# Antibody Fv design against a Bacillota HPt domain-containing protein

Target, an HPt domain-containing protein from Bacillota: MITLSECYEKMEGNYLDVKTRLRSDRLIDKFLKKFLDDPSFSQFMQAIDEKNAKDAFMALHTLKGICQNLGMGALYESANELCELFRLGWSDEGASKSTTLGVVYEQTINAIKEHFL

Starting Fv, numbered sequentially along each chain: VH: QVQLVQSGAEVKKPGASVKVSCKAFGYILEFSTMHWVRQAPGQGLEWVGWISMKKPKIRYAQKFQGRVTMTRDTSISTAYMELSRLRSDDTAVYYCARGLLLAEIDLILYWGQGTMVTVSS VL: DIQMTQSPSSVSASVGDRVTIACQASQSISDDLNWYQQRPGKAPQLLIYKASNLYSGVPSRFSGSGSGTDFTLTINSLQPEDFATYYCQQPSIDSSTFGGGTKLEIK

Backbone model:
Amino acid sequence: MITLSECYEKMEGNYLDVKTRLRSDRLIDKFLKKFLDDPSFSQFMQAIDEKNAKDAFMALHTLKGICQNLGMGALYESANELCELFRLGWSDEGASKSTTLGVVYEQTINAIKEHFL
Amino acid sequence: QVQLVQSGAEVKKPGASVKVSCKAFGYILEFSTMHWVRQAPGQGLEWVGWISMKKPKIRYAQKFQGRVTMTRDTSISTAYMELSRLRSDDTAVYYCARGLLLAEIDLILYWGQGTMVTVSS
Amino acid sequence: DIQMTQSPSSVSASVGDRVTIACQASQSISDDLNWYQQRPGKAPQLLIYKASNLYSGVPSRFSGSGSGTDFTLTINSLQPEDFATYYCQQPSIDSSTFGGGTKLEIK
Repeated sequence: MITLSECYEKMEGNYLDVKTRLRSDRLIDKFLKKFLDDPSFSQFMQAIDEKNAKDAFMALHTLKGICQNLGMGALYESANELCELFRLGWSDEGASKSTTLGVVYEQTINAIKEHFL
Repeated sequence: QVQLVQSGAEVKKPGASVKVSCKAFGYILEFSTMHWVRQAPGQGLEWVGWISMKKPKIRYAQKFQGRVTMTRDTSISTAYMELSRLRSDDTAVYYCARGLLLAEIDLILYWGQGTMVTVSS
Repeated sequence: DIQMTQSPSSVSASVGDRVTIACQASQSISDDLNWYQQRPGKAPQLLIYKASNLYSGVPSRFSGSGSGTDFTLTINSLQPEDFATYYCQQPSIDSSTFGGGTKLEIK
């Protein structure tokens, strides 16, 4: 079990930013738990598998917005980069860079789960 | 955080089979895979194959086709590798390793402690 | 299958040295190449993925470069804990292969 501050360090996020926005550790905890059930990443991976650029863009756009609101800096930056790569259609570069998004996503999920142990 | 714990060492005779288990502790993502990689004494790493932990997908290295079977039991987060018709050159440490299936590649992130399998007369 | 050739098979170096390890694929694999470190008696650990991305928690003295068929792992300012064997890997879901390994010995 780790503190919220340690959790945000491990995910390479910004605890002060999210604390300023949400004002309460209890509320941050609530939304972090909710993030564990968010389908956006899984929807992105399915869109990649199907080579569906529109669904990939929409999933990334949703994930990006959630990450921004929750102060998940590293995940936000990766999701934003990929979102831009798929904005106008299928991107082989975007599909290739999905590996980095997956690594940062797993880092973020693991940090959250360690916090709630 | 993620921990993989493998079953204990095995000593087998040529022609027998061995089944190694690998229990995953921690979170298992929908796109998680379990790889099996072996290492003969003093030798390098050799990929055996992978199985998806939640989807019905399996891949075996060509060298092991027909001799290896990978299974999993999602209710206990455990993967298994069975190798049949053992030969002395199957003597190796067998690692399970948790991968992350991303597009057309699978990235191995975490490794088990290894299981020594010795095949001798 | 794609053959992965590592060189050298072993190298001796001193603490503080810069070490470069090469990996060559038998055909183009774009930037789909990973590097692993295996310390004696331990399981391998991921160092670098997609040729140049440093995995979380890996010291910044490690770096990777290359694309296509020719890749390198560089350790700047070698430390005693870097005594290990290093493996490259092409991670295709259908037929993953590892290089033969490079054993790094500290003088």

All structures and binding effects described here were computed, not measured.

## Heavy A103Y + light Y49V

Heavy A103 in CDR-H3 grazed target M45, I48 and S98, while the framework residue light Y49 lay against target T99, T100 and V103. The variant scored far below the starting design, which remained the incumbent. It could not be placed reliably on the target. Crowding at heavy 103 and lost aromatic packing at light 49 were both plausible causes.

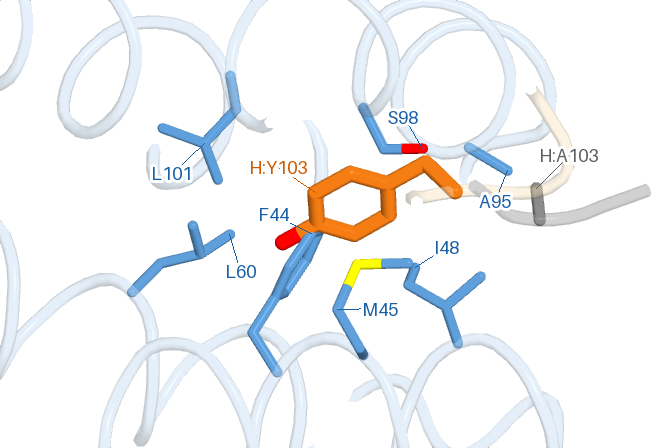
Heavy A103Y laid onto the starting pose near target M45, I48 and S98, with the old side chain gray, the new one orange and target residues blue. Dashes in these pictures mark polar contacts in a single prediction; the discussion ignores those that don't recur across predictions.

## Heavy Y27L + L29H

In CDR-H1, heavy Y27 touched target I109 and K113, and heavy L29 touched target Y105 and E106. Predicted to bind better, this variant became the incumbent. The new leucine kept the target I109 contact, and the histidine met target M45 and hydrogen-bonded to E106. Heavy K55 also gained a salt bridge to target D49. Giving the target carboxylate at 106 a polar partner probably helped, although this variant did not separate the mutations.

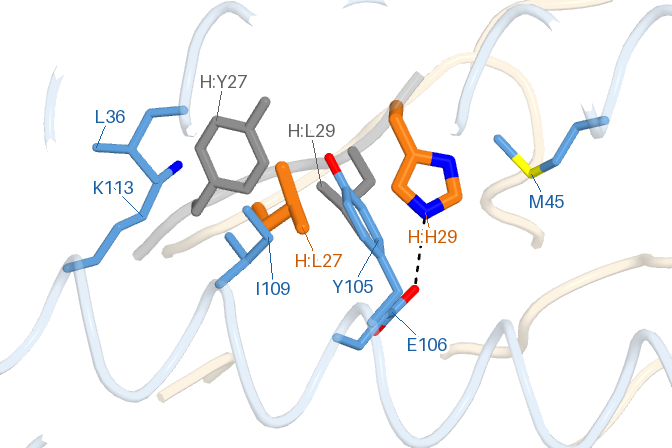
Heavy Y27L + L29H beside target M45, Y105, E106, I109 and K113.

## Heavy L102Y

Heavy L102 in CDR-H3 rested against target M45. Tyrosine was predicted to be harmful and was not kept. It only brushed target D49, and the contacts of heavy H29 with target M45 and heavy K55 with target D49 disappeared. The ring may have been too large for the leucine's space.

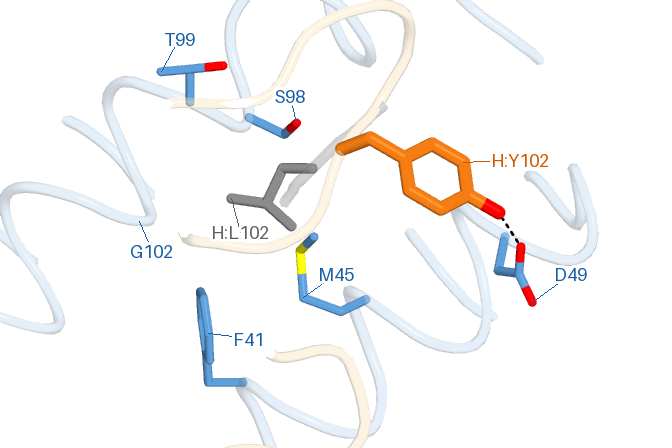
Heavy L102Y with target M45, D49, S98 and T99.

## Heavy L100G

Heavy L100 in CDR-H3 covered target G102. The glycine variant scored below the incumbent, so leucine stayed. Glycine made no lasting target contact, and light K50 lost its hydrogen bond to the backbone of target S96. A helical glycine such as target G102 leaves a shallow hollow, which the leucine probably filled.

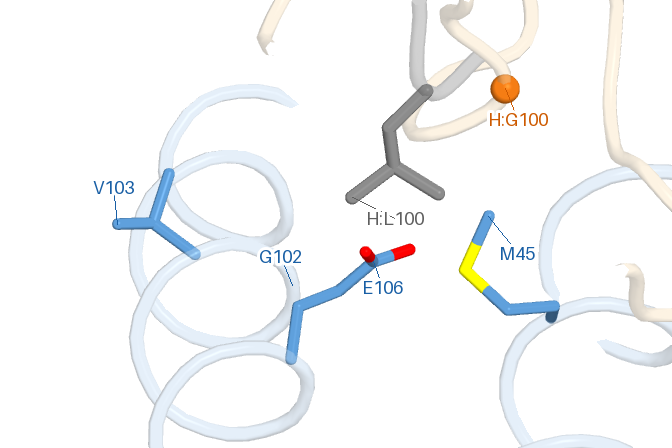
Heavy L100G near target G102, V103 and E106.

## Heavy F31M + L100W

Heavy F31 in CDR-H1 contacted target M45, and heavy L100 sat over target G102. The pair was predicted to bind far worse and was dropped. No dependable model of the complex emerged. Tryptophan may have overfilled the hollow, but its effect could not be separated from the methionine's.

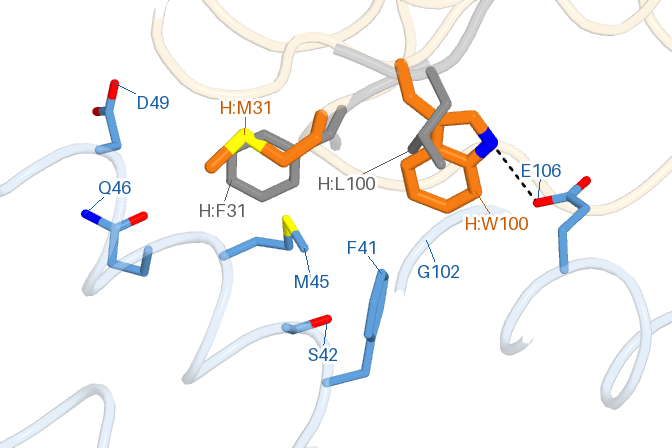
Heavy F31M + L100W with target F41, M45 and G102.

## Heavy L27Y

This mutation restored the starting tyrosine where heavy L27 touched target I109. Predicted binding was worse, and the incumbent stood. Tyrosine reached both target I109 and K113, while heavy K55 traded its salt bridge to target D49 for a hydrogen bond to Q46. The local contacts did not explain the preference for leucine.

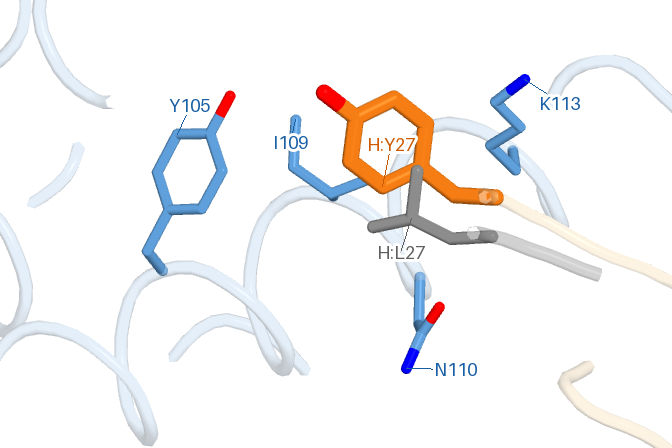
Heavy L27Y beside target I109 and K113.

## Heavy H29L + A103G + E104K

Heavy H29 touched target M45 and hydrogen-bonded to E106, heavy A103 met target A95, and heavy E104 had no stable target partner. Together the mutations scored below the incumbent, and none was retained. Leucine lay against target Y105, glycine skimmed target M45 and I48, and lysine found no partner. Losing the histidine's hydrogen bond was one plausible contributor.

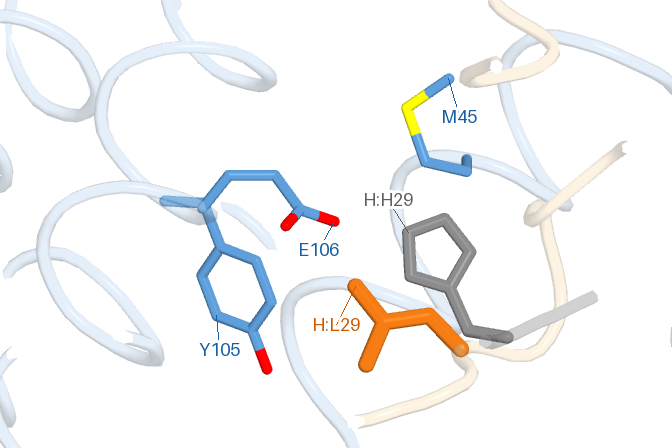
Heavy H29L with target M45, Y105 and E106.

## Heavy L102S

Serine replaced heavy L102, which leaned on target M45. This variant scored above the incumbent and took its place. The serine hydrogen-bonded to target S98 and T99, including the T99 backbone, and nestled against that threonine. A small hydroxyl side chain apparently suited this polar stretch of helix well enough to offset losses elsewhere, including the salt bridge from heavy K55 to target D49.

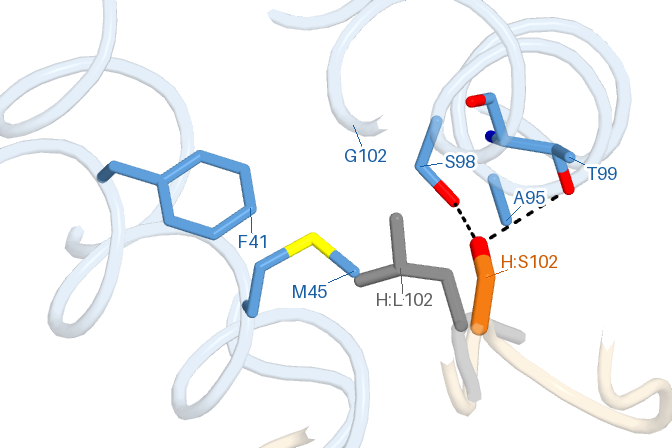
Heavy L102S among target M45, S98 and T99.

## Heavy H29L

In the new incumbent, heavy H29 touched target F41 and still hydrogen-bonded to E106. On its own, the mutation was predicted to be very harmful, and histidine was kept. Leucine held no persistent target contact, and heavy S102 lost its bond to target S98. The likely reason was that an aliphatic side chain could not replace the imidazole as a partner for target E106.

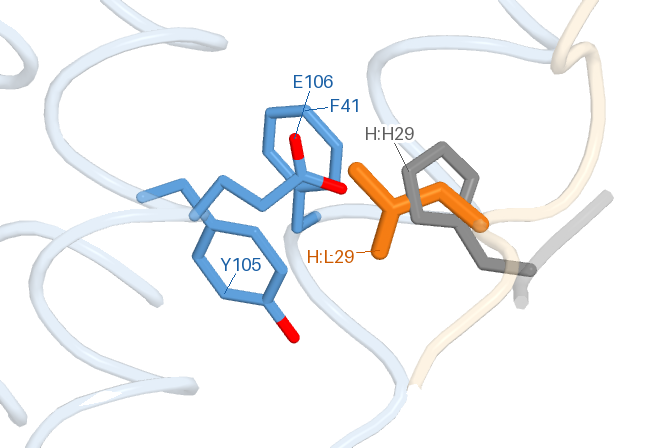
Heavy H29L near target F41, Y105 and E106.

## Heavy H29L + E30P

Heavy H29 engaged target F41 and E106, whereas heavy E30 only grazed target S42. The variant scored far below the incumbent and was discarded. Leucine now lay against target Y105 and E106, and proline against target S42. That packing seemingly could not make up for the missing hydrogen bond, though proline may also have strained the loop.

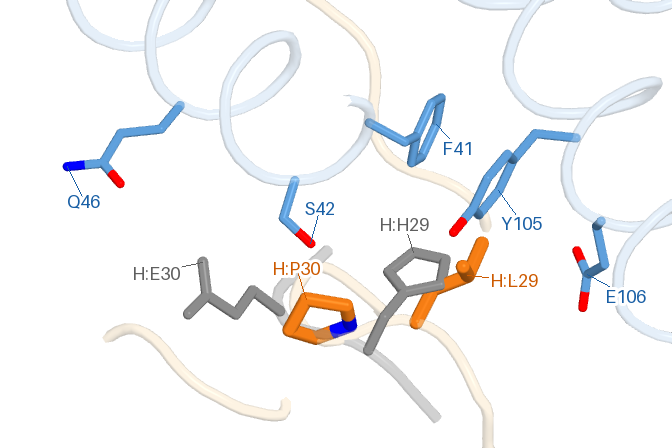
Heavy H29L + E30P with target F41, S42, Y105 and E106.

## Heavy L109K

Heavy L109 in CDR-H3 made only light contact with target V103 and E106. With lysine there, the design was predicted to bind far worse, so leucine remained. The modelled placement was too uncertain to show new contacts. Despite the nearby target carboxylate, a charge may have been costly to bury, or the leucine may have supported the loop.

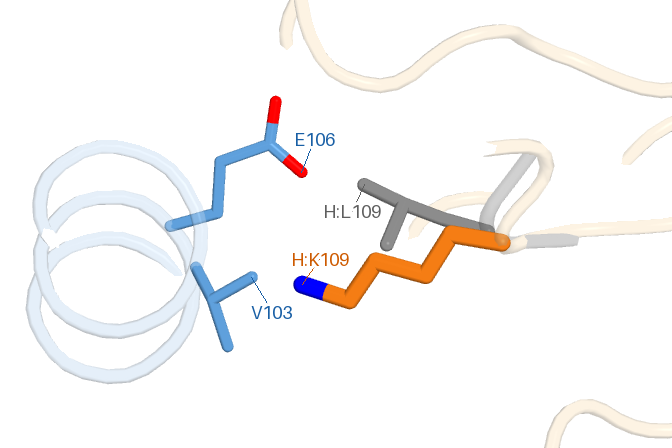
Heavy L109K beside target V103 and E106.

## Heavy F31G + M53L + S102L

Heavy F31 lay against target M45 and Q46, heavy M53 in CDR-H2 had no regular target contact, and heavy S102 bonded to target S98 and T99. The combination was predicted to be helpful and became the incumbent. Glycine just brushed target M45, and heavy L53 stayed off the interface. The restored heavy L102 met target M45 and S98, and heavy H29 regained target M45. Removing the phenyl ring may have let these side chains settle around the methionine, but no single mutation could be credited.

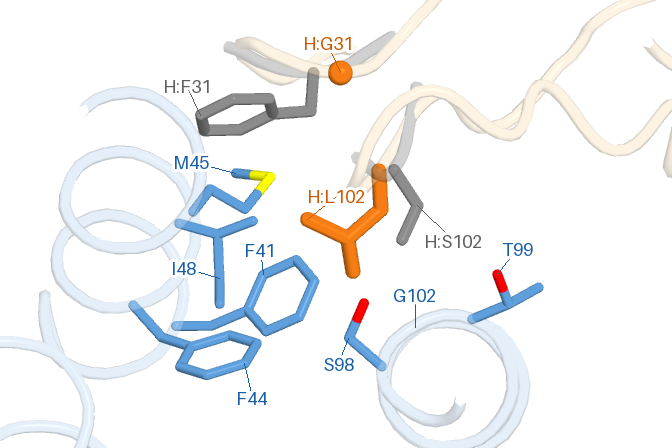
Heavy F31G + S102L around target M45, S98 and T99.

## Heavy E104G + D106N

Neither heavy E104 nor heavy D106, both in CDR-H3, touched the target consistently. The variant scored above the incumbent and replaced it. The new residues also lacked stable target contacts. Elsewhere, heavy V2 reached target N110, heavy L102 reached target I48, and light Y49 hydrogen-bonded to target T100, while heavy K55 and R98 lost their salt bridges to the target. The effect was presumably indirect, through loop shape or reduced negative charge.

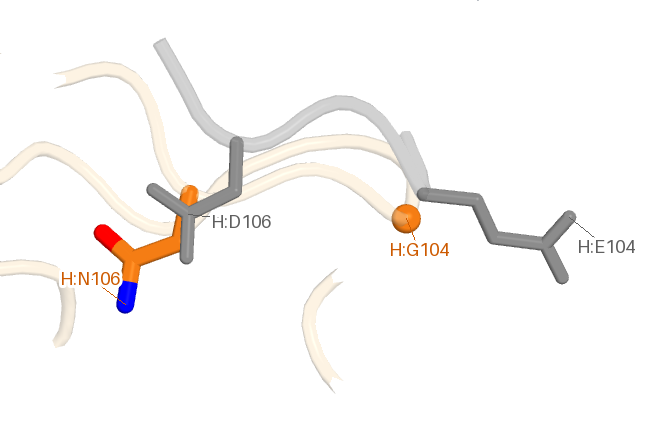
Heavy E104G + D106N, with no target residue close enough to be drawn.

## Heavy L27Y + heavy H29L + light S92N

Heavy L27 touched target I109, heavy H29 engaged target M45 and E106, and light S92 in CDR-L3 had no settled target contact. Predicted binding was far worse, leaving the incumbent unchanged. Tyrosine contacted target I109 and K113 and hydrogen-bonded to the L36 backbone. Leucine lay against target Y105 and E106, and asparagine found no partner. Both heavy reversions had been unfavorable alone, making them the likelier causes.

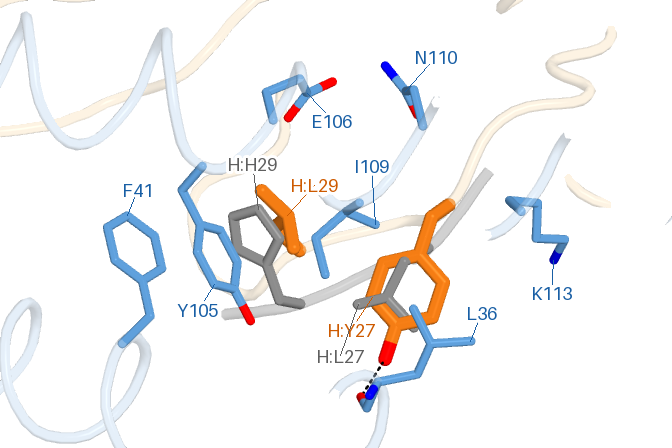
Heavy L27Y + H29L with target L36, Y105, E106, I109 and K113.

## Heavy Y27L + L29H + F31G + M53L + E104G + D106N

The best design carried these mutations and an unchanged light chain. It scored far above the start, with a confidently modelled interface.

Final sequence: VH: QVQLVQSGAEVKKPGASVKVSCKAFGLIHEGSTMHWVRQAPGQGLEWVGWISLKKPKIRYAQKFQGRVTMTRDTSISTAYMELSRLRSDDTAVYYCARGLLLAGINLILYWGQGTMVTVSS VL: DIQMTQSPSSVSASVGDRVTIACQASQSISDDLNWYQQRPGKAPQLLIYKASNLYSGVPSRFSGSGSGTDFTLTINSLQPEDFATYYCQQPSIDSSTFGGGTKLEIK

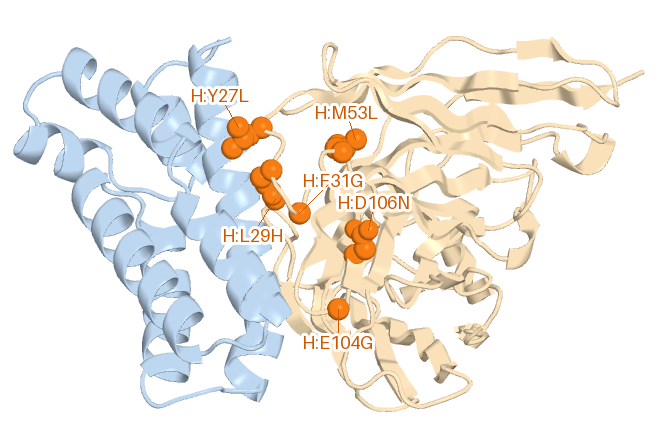
The final complex, with the target pale blue, the binder pale orange and side chains that differ from the start as orange spheres.

## What the predictions favored

The clearest preference was for histidine at heavy 29, hydrogen-bonded to target E106. Leucines supplied the surrounding nonpolar contacts: heavy 27 on target I109, heavy 100 on target G102, and heavy 109 beside target E106. Heavy 102 appeared to depend on context. Serine, bonding to target S98 and T99, was favored while heavy F31 and M53 were present, but the best design used leucine against target M45, I48 and S98. It also had glycine at heavy 31 and uncharged residues at heavy 104 and 106, each tested only in combination.

On the light chain, the aromatic Y49 and Y55 covered the patch formed by target T99, T100 and V103. Light K50 and S56 hydrogen-bonded to target S96 and Q107, respectively. Of these light positions, only 49 was varied.

Single mutations argued against tyrosine at heavy 27 or 102, leucine at heavy 29, glycine at heavy 100 and lysine at heavy 109. Large aromatics at heavy 100 or 103 and valine at light 49 were also suspect, although they appeared only in paired mutations.